# Shaping a nanobody against a helical face of 5-formyltetrahydrofolate cyclo-ligase

The target is 5-formyltetrahydrofolate cyclo-ligase from Nitrososphaera: MARRDALAPLDIEQQSVLVQESVAQSKEFEQAQVIGAYYPKGSEVRTALLIGIAKDQGKKVALPRTEGSDMRFYEYEPADKLVQGNFGIMEPAPKRLVQHIDLVLVPGVAFDRKGCRIGYGKGYYDRFISEGRSSFSMGLAYSIQIVNEGLPSGRLDRKLDALATENGIMYF

The starting binder is a nanobody (VHH): QVQLQESGGGLVQAGGSLRLSCAVSGITVSDYFMYWYRQAPGKQRELVAIITSGGFTMYADSAKGRFTISRDNTKNTVYLQMDNLKPEDTAVYYCNARKFLLDYWGQGTQVTVSS

A model of the two together, with the target as the first chain:
Amino acid sequence: MARRDALAPLDIEQQSVLVQESVAQSKEFEQAQVIGAYYPKGSEVRTALLIGIAKDQGKKVALPRTEGSDMRFYEYEPADKLVQGNFGIMEPAPKRLVQHIDLVLVPGVAFDRKGCRIGYGKGYYDRFISEGRSSFSMGLAYSIQIVNEGLPSGRLDRKLDALATENGIMYF
Amino acid sequence: QVQLQESGGGLVQAGGSLRLSCAVSGITVSDYFMYWYRQAPGKQRELVAIITSGGFTMYADSAKGRFTISRDNTKNTVYLQMDNLKPEDTAVYYCNARKFLLDYWGQGTQVTVSS
Repeated sequence: MARRDALAPLDIEQQSVLVQESVAQSKEFEQAQVIGAYYPKGSEVRTALLIGIAKDQGKKVALPRTEGSDMRFYEYEPADKLVQGNFGIMEPAPKRLVQHIDLVLVPGVAFDRKGCRIGYGKGYYDRFISEGRSSFSMGLAYSIQIVNEGLPSGRLDRKLDALATENGIMYF
Repeated sequence: QVQLQESGGGLVQAGGSLRLSCAVSGITVSDYFMYWYRQAPGKQRELVAIITSGGFTMYADSAKGRFTISRDNTKNTVYLQMDNLKPEDTAVYYCNARKFLLDYWGQGTQVTVSS
């Protein structure tokens, strides 16, 4: 069971605000014109605050859609309807493909202090990042998801550029 | 020295309205993310509303459609307009300012909603 699932619903909301606040004040968010976000599933760090700030600032926001083994980002407007896609994840309609993301926000199950993460085992974000389709990758996590002993990594896993928690941003 | 002073609390009947103020000195409110939190007796403190340094607002589900956060940069003051109040809104309301590692809290103002 992911450590983030041990958080009470109120803690999820409050810690997510702190994580998002850290990202919103970062140079990477300030400078990005295209944000690749995600729609949170379960206890994942929430993204509604960042999406709202991004749209208010005139940035483009895109959400991922899984298509076979590939993951592609499509433009998202707050009024858009999302549909349930693979693995119960809410996805945008595939109307406006976004080729390049300035800042991609990355969920995960566990993270280490070297930029490695464990997701749900399908490798979509690892492939997206490794293919150079984003300028900067930032994990969103609660501090309880950080493991000090390092994660088993190597083969195909791509390191994140930074990890944001309720305690701030760690750069790798 | 930074000070956040809440005011505007009090006793109100269900369905009524109150406007809370948070007068701030020592910092400029538009440089900070400003928050309203509340804490009922025996309960965990919970977020009510956010106004970001850029002016974007966001609300907890319990507050949506009833509460409005705003700020007046010339008075360096943040407000919480509370409409259609319910007994479950009874709590001490706190103003909070955050920027990076800086975290400032007011002392709180009591809101009591009678049925």

The site is a helical surface formed by two stretches of the target. One contributes Leu10, Asp11, Gln14, Val17, Leu18, Glu21, Ala24 and Gln25, and the other Ala48, Leu49, Gly52, Ile53 and Asp56. Numbering is sequential along each chain, not an antibody scheme, and residues below belong to the nanobody unless assigned to the target.

At the start, framework residues 44 to 46 meet target Leu10, Asp11 and Gln14, while CDR2 covers target Val17, Leu49, Gly52 and Ile53. Phe33 and Tyr35 of CDR1 join Arg98 of CDR3 around target Glu21. The structures and binding outcomes here are all predictions, with no experimental measurements behind them. Each design is made from the best sequence so far, called the parent sequence, and compared with it.

## 1. G54R and F100L

With G54R and F100L, predicted affinity is essentially unchanged, and the parent sequence stays. In CDR2, Gly54 only grazes target Asp56, whereas arginine reaches a salt bridge with target Glu30 and rests against target Gln57. In CDR3, Leu100 loses the backbone hydrogen bond that Phe100 makes to target Gln25. The gain and loss may cancel, or both may matter little.

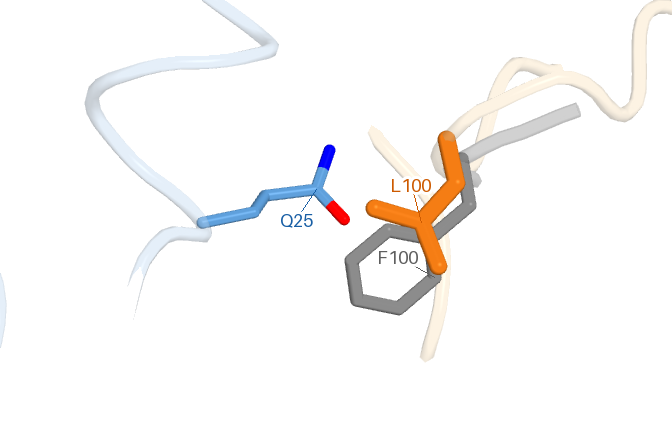
F100L, with the old side chain in gray, the new one in orange and target Gln25 in blue. These views use one predicted model apiece and draw its polar contacts as dashes; the description keeps to bonds found in a majority of the models.

## 2. F33K, M58Q and R98W

The design carrying F33K, M58Q and R98W scores far below the parent sequence and is dropped. In the parent, Phe33 lies against target Glu21 and Ile53, Met58 of CDR2 touches target Leu49, and Arg98 contacts target Leu18 while pairing with target Glu21. The variant cannot be placed reliably. Making two hydrophobic side chains polar while removing a salt bridge is a plausible cause.

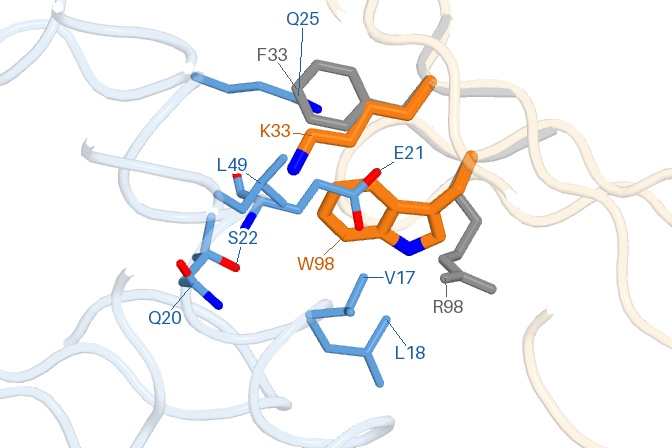
R98W and F33K laid onto the parent pose, near target Leu18, Glu21, Gln25 and Leu49.

## 3. F33Y, M58W and R98K

Together, F33Y, M58W and R98K decrease predicted affinity and are not kept. Tyr33 retains target Ile53 and hydrogen-bonds to target Gln57, but leaves target Glu21. Lys98 preserves the salt bridge without arginine's packing on target Leu18, and the bulkier Trp58 reaches target Val17 as well as Leu49.

The nanobody also shifts. Glu46 and Leu47 gain contacts, while Tyr35 loses target Val17, Gln44 loses target Leu10 and Arg45 loses its backbone bond to target Gln14. Even these chemically mild mutations seem to disturb the fit.

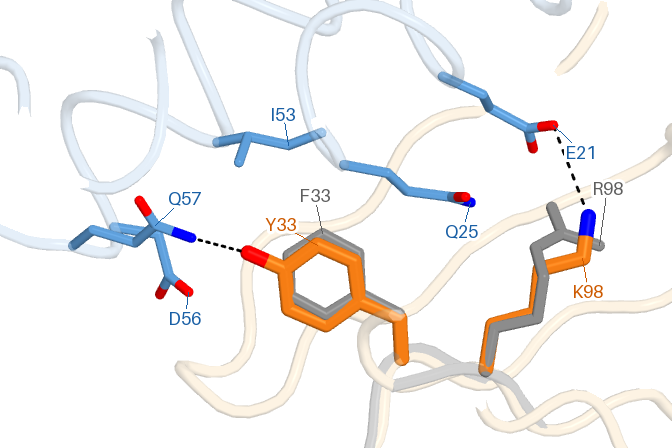
F33Y and R98K, with the old binder laid onto the new pose, near target Glu21, Ile53 and Gln57.

## 4. Y35R and F56H

Y35R with F56H is disfavored by the calculation, so the parent sequence stands. Arg35 turns tyrosine's hydrogen bond to target Glu21 into a salt bridge, but gives up target Val17. His56 keeps target Gly52 and Ile53 and hydrogen-bonds to target Asp56, but loses target Leu49. Both mutations exchange nonpolar packing for a polar interaction, apparently a poor trade, even though framework Leu47 picks up target Gln14 and Val17.

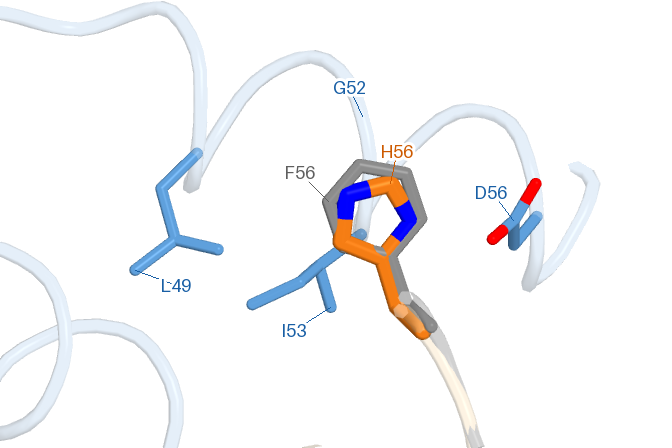
F56H beside target Leu49, Gly52, Ile53 and Asp56.

## 5. F56Y and F100V

The design with F56Y and F100V is predicted to bind better and becomes the parent sequence. Tyr56 preserves the ring's contacts with target Leu49, Gly52 and Ile53 and extends to target Asp56. Val100 loses the backbone hydrogen bond to target Gln25 and hardly meets the surface. Tyrosine suits a hydrophobic patch with a polar rim, which makes it a tempting explanation, but the two mutations are not separated here.

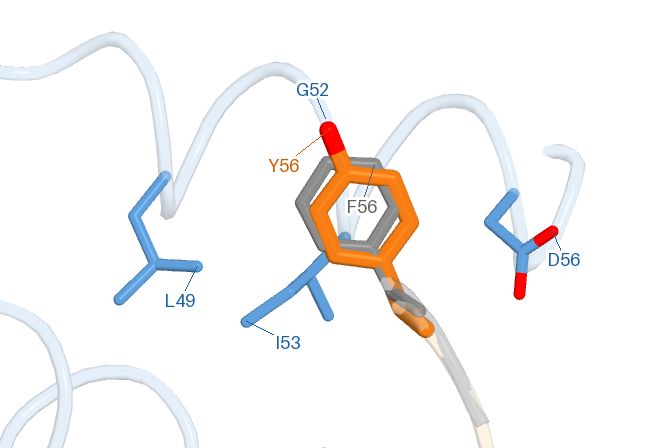
F56Y with target Leu49, Gly52, Ile53 and Asp56.

## 6. S53G and Y56F

S53G and the reversion Y56F score about level with the parent sequence, which keeps Ser53 and Tyr56. Position 53 in CDR2 has no lasting target contact as either residue. Phe56 now covers the same surface as tyrosine, including target Asp56, and Gln44 gains a hydrogen bond to target Asp11. Unless S53G masks a loss, the ring probably matters more than its hydroxyl, a reason not to credit the previous gain to tyrosine alone.

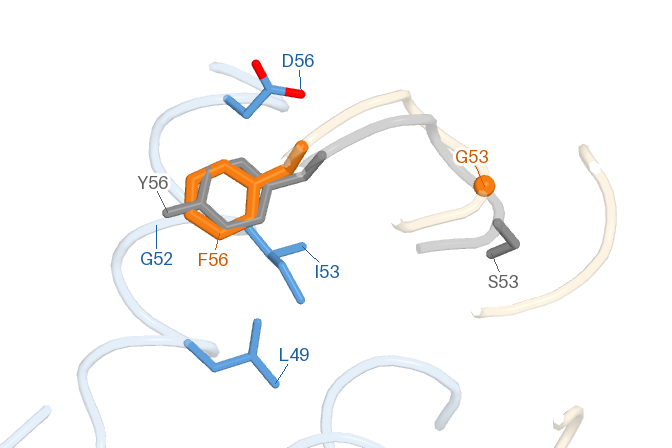
Y56F and S53G, shown with target Leu49, Gly52, Ile53 and Asp56.

## 7. Y32F and T52S

Y32F and T52S increase predicted affinity, and both are carried forward. Residue 32 in CDR1 makes no stable target contact before or after, and Ser52 in CDR2 touches target Ile53 as threonine does. Farther away, Gln44 gains the hydrogen bond to target Asp11, but that also appears in design 6 without a benefit. The contacts do not explain this improvement.

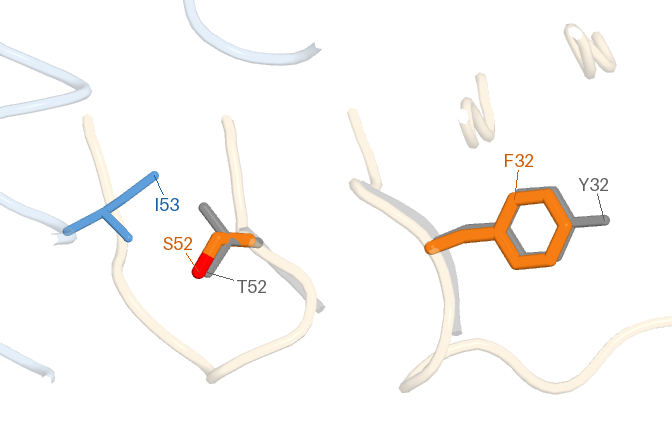
T52S and Y32F, shown with target Ile53.

## 8. F33M, I50A and R98Y

Combining F33M, I50A and R98Y sharply decreases predicted affinity, and none is retained. In the current parent sequence, Phe33 spans target Glu21, Gln25 and Ile53, Ile50 of CDR2 bridges target Val17 and Leu49, and Arg98 leans on target Leu18. No dependable pose emerges for the variant. Because Phe33 and Ile50 each touch both stretches of the site, losing the ring and shortening the isoleucine may hollow out the middle of the interface.

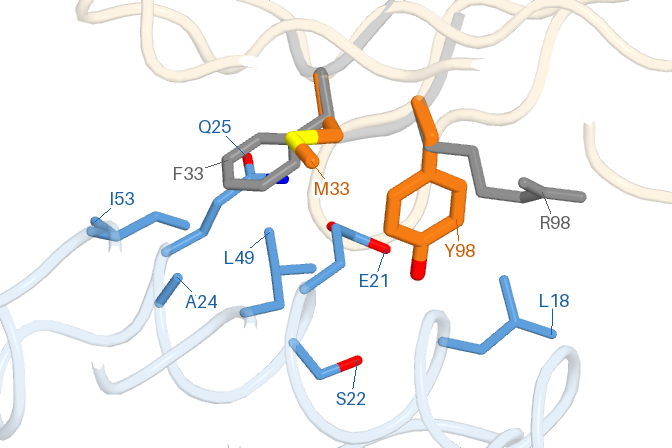
F33M and R98Y laid onto the parent pose, near target Leu18, Glu21, Gln25 and Ile53.

## 9. D31Y, Y56H and K99Y

The D31Y, Y56H and K99Y design is strongly disfavored by the calculation and is set aside. Its placement is uncertain, so only the parent's contacts offer guidance. Asp31 in CDR1 has no steady partner, Lys99 in CDR3 merely brushes target Glu21 and Gln25, and Tyr56 covers the patch around target Leu49. Histidine may cover that patch poorly, as in design 4, though the two new tyrosines could also disturb their loops.

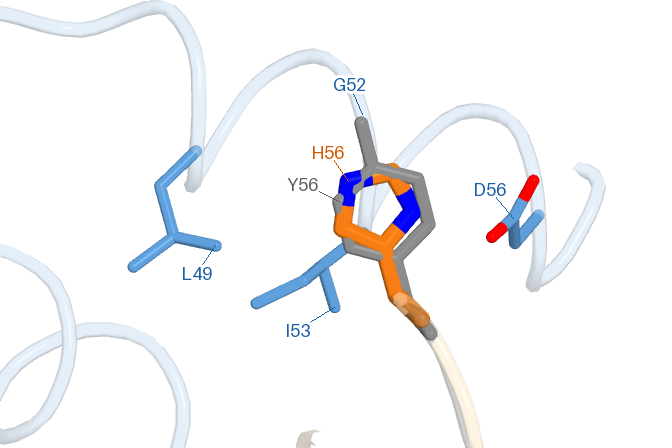
Y56H beside target Leu49, Gly52, Ile53 and Asp56.

## 10. F33N and K99E

With F33N and K99E, the nanobody is predicted to bind much worse, and the parent sequence remains. There is no trustworthy model of this complex. Asparagine is probably too small and polar to replace the phenyl ring against target Glu21, Gln25 and Ile53. Glu99 also puts a negative charge where lysine skims target Glu21, which could add repulsion.

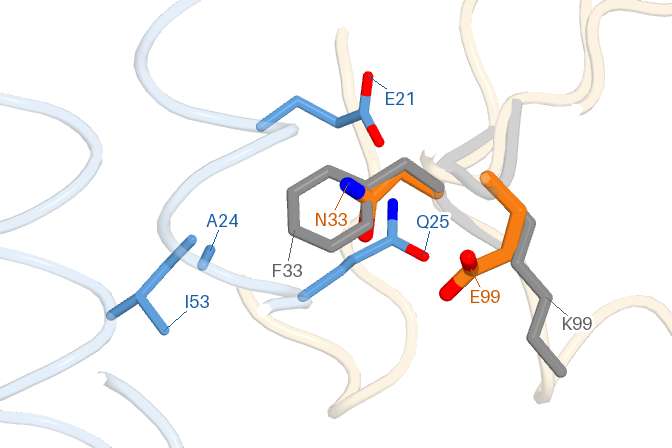
F33N and K99E laid onto the parent pose, near target Glu21, Ala24, Gln25 and Ile53.

## 11. F33Y, R98I and V100I

F33Y, R98I and V100I together score far below the parent sequence and are discarded. The variant has no well-defined pose. Val100 is marginal to the interface, so suspicion falls on the other two positions. An added hydroxyl may not fit where Phe33 meets target Glu21 and Gln25, and isoleucine lacks both the charge of Arg98 and the long chain that reaches target Leu18.

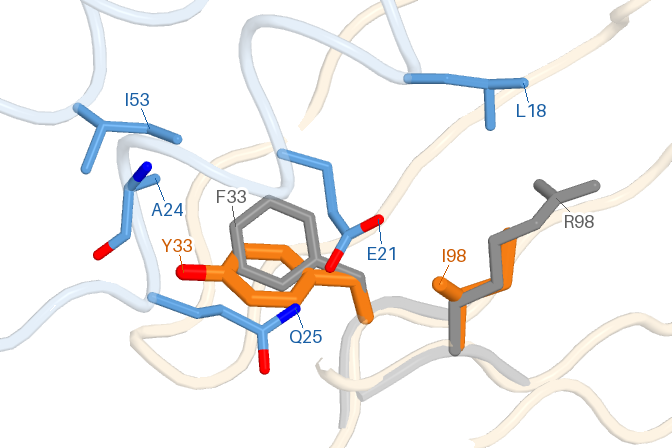
F33Y and R98I laid onto the parent pose, near target Leu18, Glu21, Gln25 and Ile53.

## 12. F33I and Y56N

F33I plus Y56N brings a large decrease in predicted affinity and is not adopted. The nanobody is modelled in a different pose, with Ile33 against target Glu13 and Asn56 just reaching target Leu10. In the parent sequence both aromatic rings rest on target Ile53, so removing them together probably takes away much of what positions the binder.

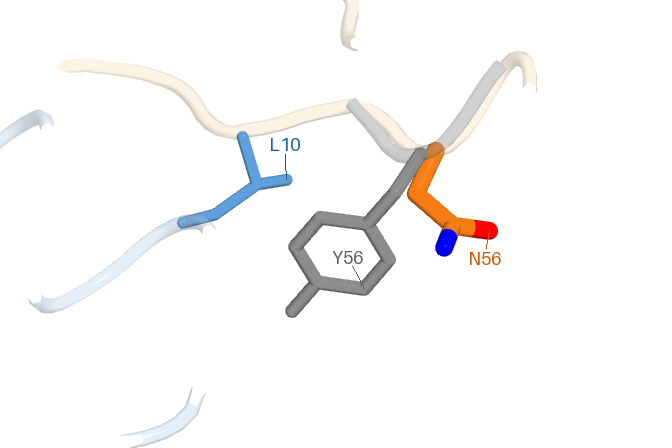
Y56N and target Leu10, with the old binder laid onto the new pose.

## 13. F33M and R98A

The F33M and R98A design is predicted to bind far worse, leaving the parent sequence in place. Its contacts cannot be assigned with confidence. Alanine is unlikely to reach target Leu18, and flexible methionine may be a poor substitute for a flat ring against target Glu21, Gln25 and Ile53. Ile50 is intact here, unlike in design 8, so mutating positions 33 and 98 is enough for a large loss.

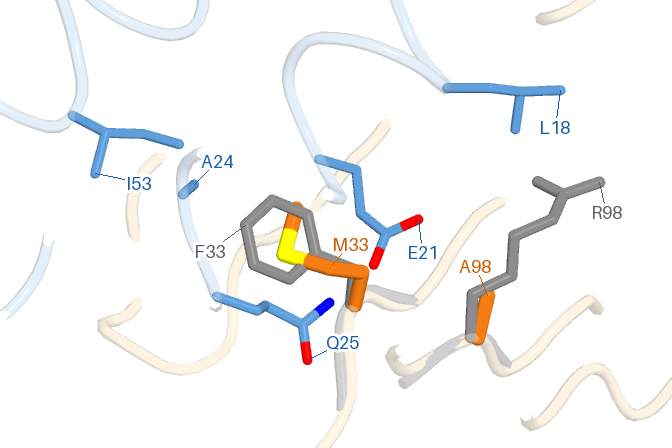
F33M and R98A laid onto the parent pose, near target Leu18, Glu21, Gln25 and Ile53.

## 14. Y56G and V100H

Under Y56G and V100H, predicted affinity decreases steeply, and neither is kept. No convincing pose is found, even with Phe33 and Arg98 present. Glycine removes the whole side chain lying over target Leu49, Gly52, Ile53 and Asp56, and may loosen CDR2. That seems the likelier cause, since Val100 scarcely touches the target, but a penalty from His100 cannot be excluded.

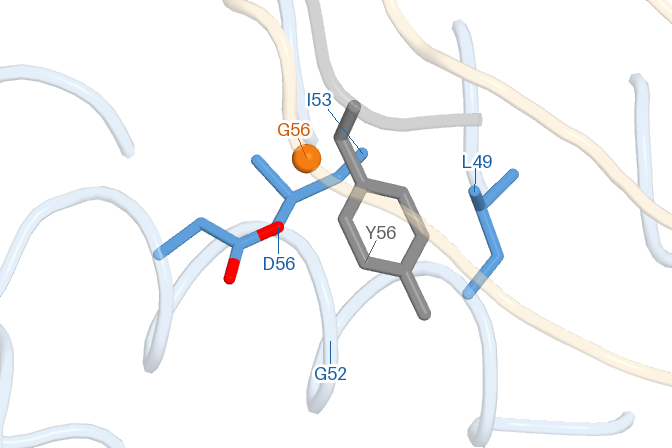
Y56G beside target Leu49, Gly52, Ile53 and Asp56.

## 15. D31K and V100Y

D31K and V100Y leave predicted affinity about the same, and the parent sequence is retained. Residue 31 still has no steady target contact after its charge is reversed. Tyr100, unlike valine, settles against target Gln25 and hydrogen-bonds to its backbone. Either this contact at the edge of the site is worth little, or Lys31 offsets it.

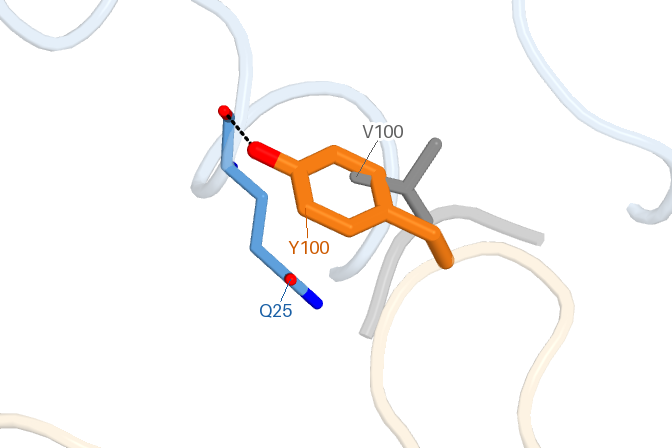
V100Y beside target Gln25.

## 16. S52A, V100Y and L101D

The combination of S52A, V100Y and L101D scores above the parent sequence and replaces it. Ala52 maintains the contact with target Ile53, a nonpolar partner that has no need of serine's hydroxyl. Tyr100 lies against target Gln25 and makes a backbone hydrogen bond with it, where valine barely reaches. Residue 101 in CDR3 has no persistent contact as leucine or aspartate. Since V100Y brings no net gain in design 15, Ala52, Asp101 or the combination may be responsible.

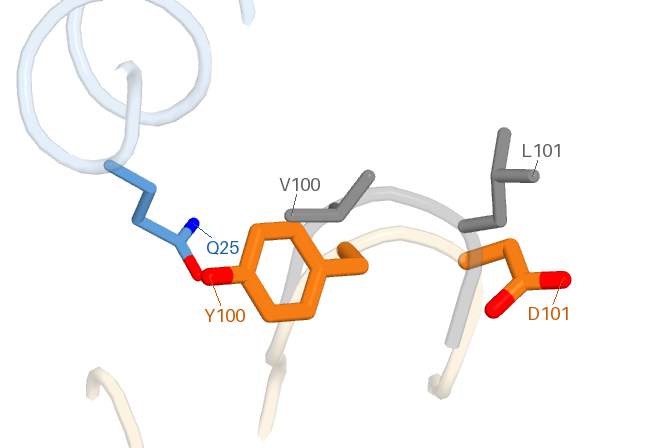
V100Y and L101D, shown with target Gln25.

## 17. F33R, Y35I and R98K

F33R, Y35I and R98K are heavily disfavored by the calculation and are not carried forward. In the parent sequence all three positions engage target Glu21: Phe33 by packing, Tyr35 by a hydrogen bond and Arg98 by a salt bridge. In the shifted variant, Arg33 takes over that salt bridge and hydrogen-bonds to target Ser22 and the backbones of target Leu18 and Glu166. Lys98 moves to target Asn167, and Ile35 only grazes target Leu18.

Meanwhile Ala52 loses target Ile53, and Tyr56 loses target Gly52 and Asp56. The new polar bonds apparently cannot make up for the lost packing.

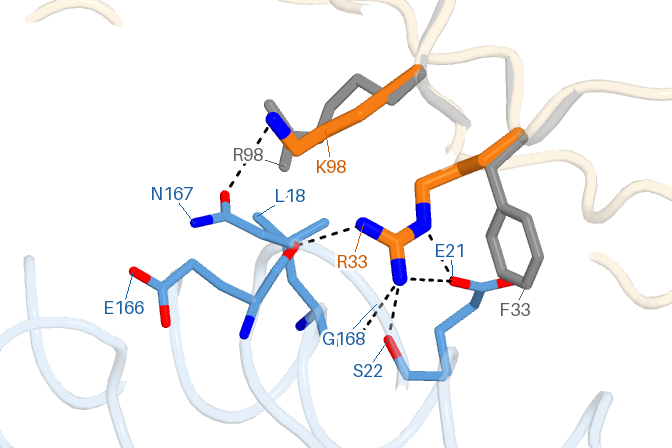
F33R and R98K, with the old binder laid onto the new pose, near target Leu18, Glu21, Ser22, Glu166 and Asn167.

## The final design and what the target favors

Design 16 is the best overall: QVQLQESGGGLVQAGGSLRLSCAVSGITVSDFFMYWYRQAPGKQRELVAIIASGGYTMYADSAKGRFTISRDNTKNTVYLQMDNLKPEDTAVYYCNARKYDLDYWGQGTQVTVSS

It differs from the start by Y32F, T52A, F56Y, F100Y and L101D. It is predicted to bind far better than the starting nanobody, and its interface is modelled with confidence.

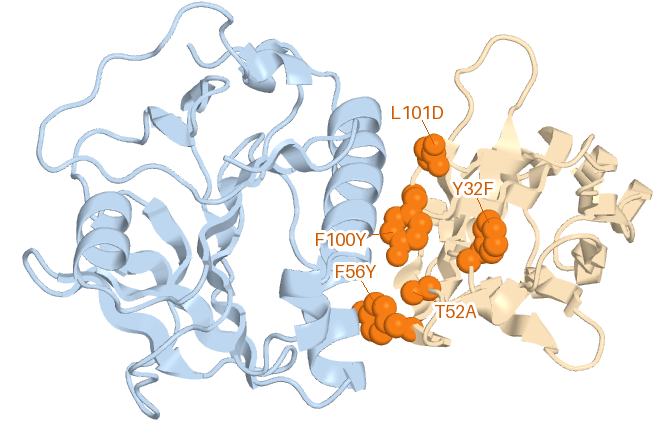
The whole final complex, with the target in pale blue, the binder in pale orange and the side chains that differ from the start as orange spheres.

The predictions favor aromatic cover over the hydrophobic patch at target Leu49 and Ile53, with phenylalanine at binder position 33 and tyrosine or phenylalanine at 56. Around these rings, the best design has Ile50 on target Val17, a small Ala52 on target Ile53, and Met58 on target Ala48 and Leu49.

They also favor keeping Tyr35 and Arg98, each of which combines a polar bond to target Glu21 with packing, on target Val17 and Leu18 respectively. At one end of the site, framework Gln44, Glu46 and Leu47 meet target Leu10, Asp11 and Gln14, though no mutation tests them. At the other, Tyr100 fits against target Gln25 from a position that tolerates several hydrophobic or aromatic side chains.

The calculation disfavors designs that replace Phe33, Tyr35 or Arg98, even conservatively at 33 and 98, or that put histidine, asparagine or glycine at 56. These mutations always come with others, so their individual costs are inferred. The recurring pattern is that a new hydrogen bond or salt bridge does not improve predicted binding when central hydrophobic packing is given up for it.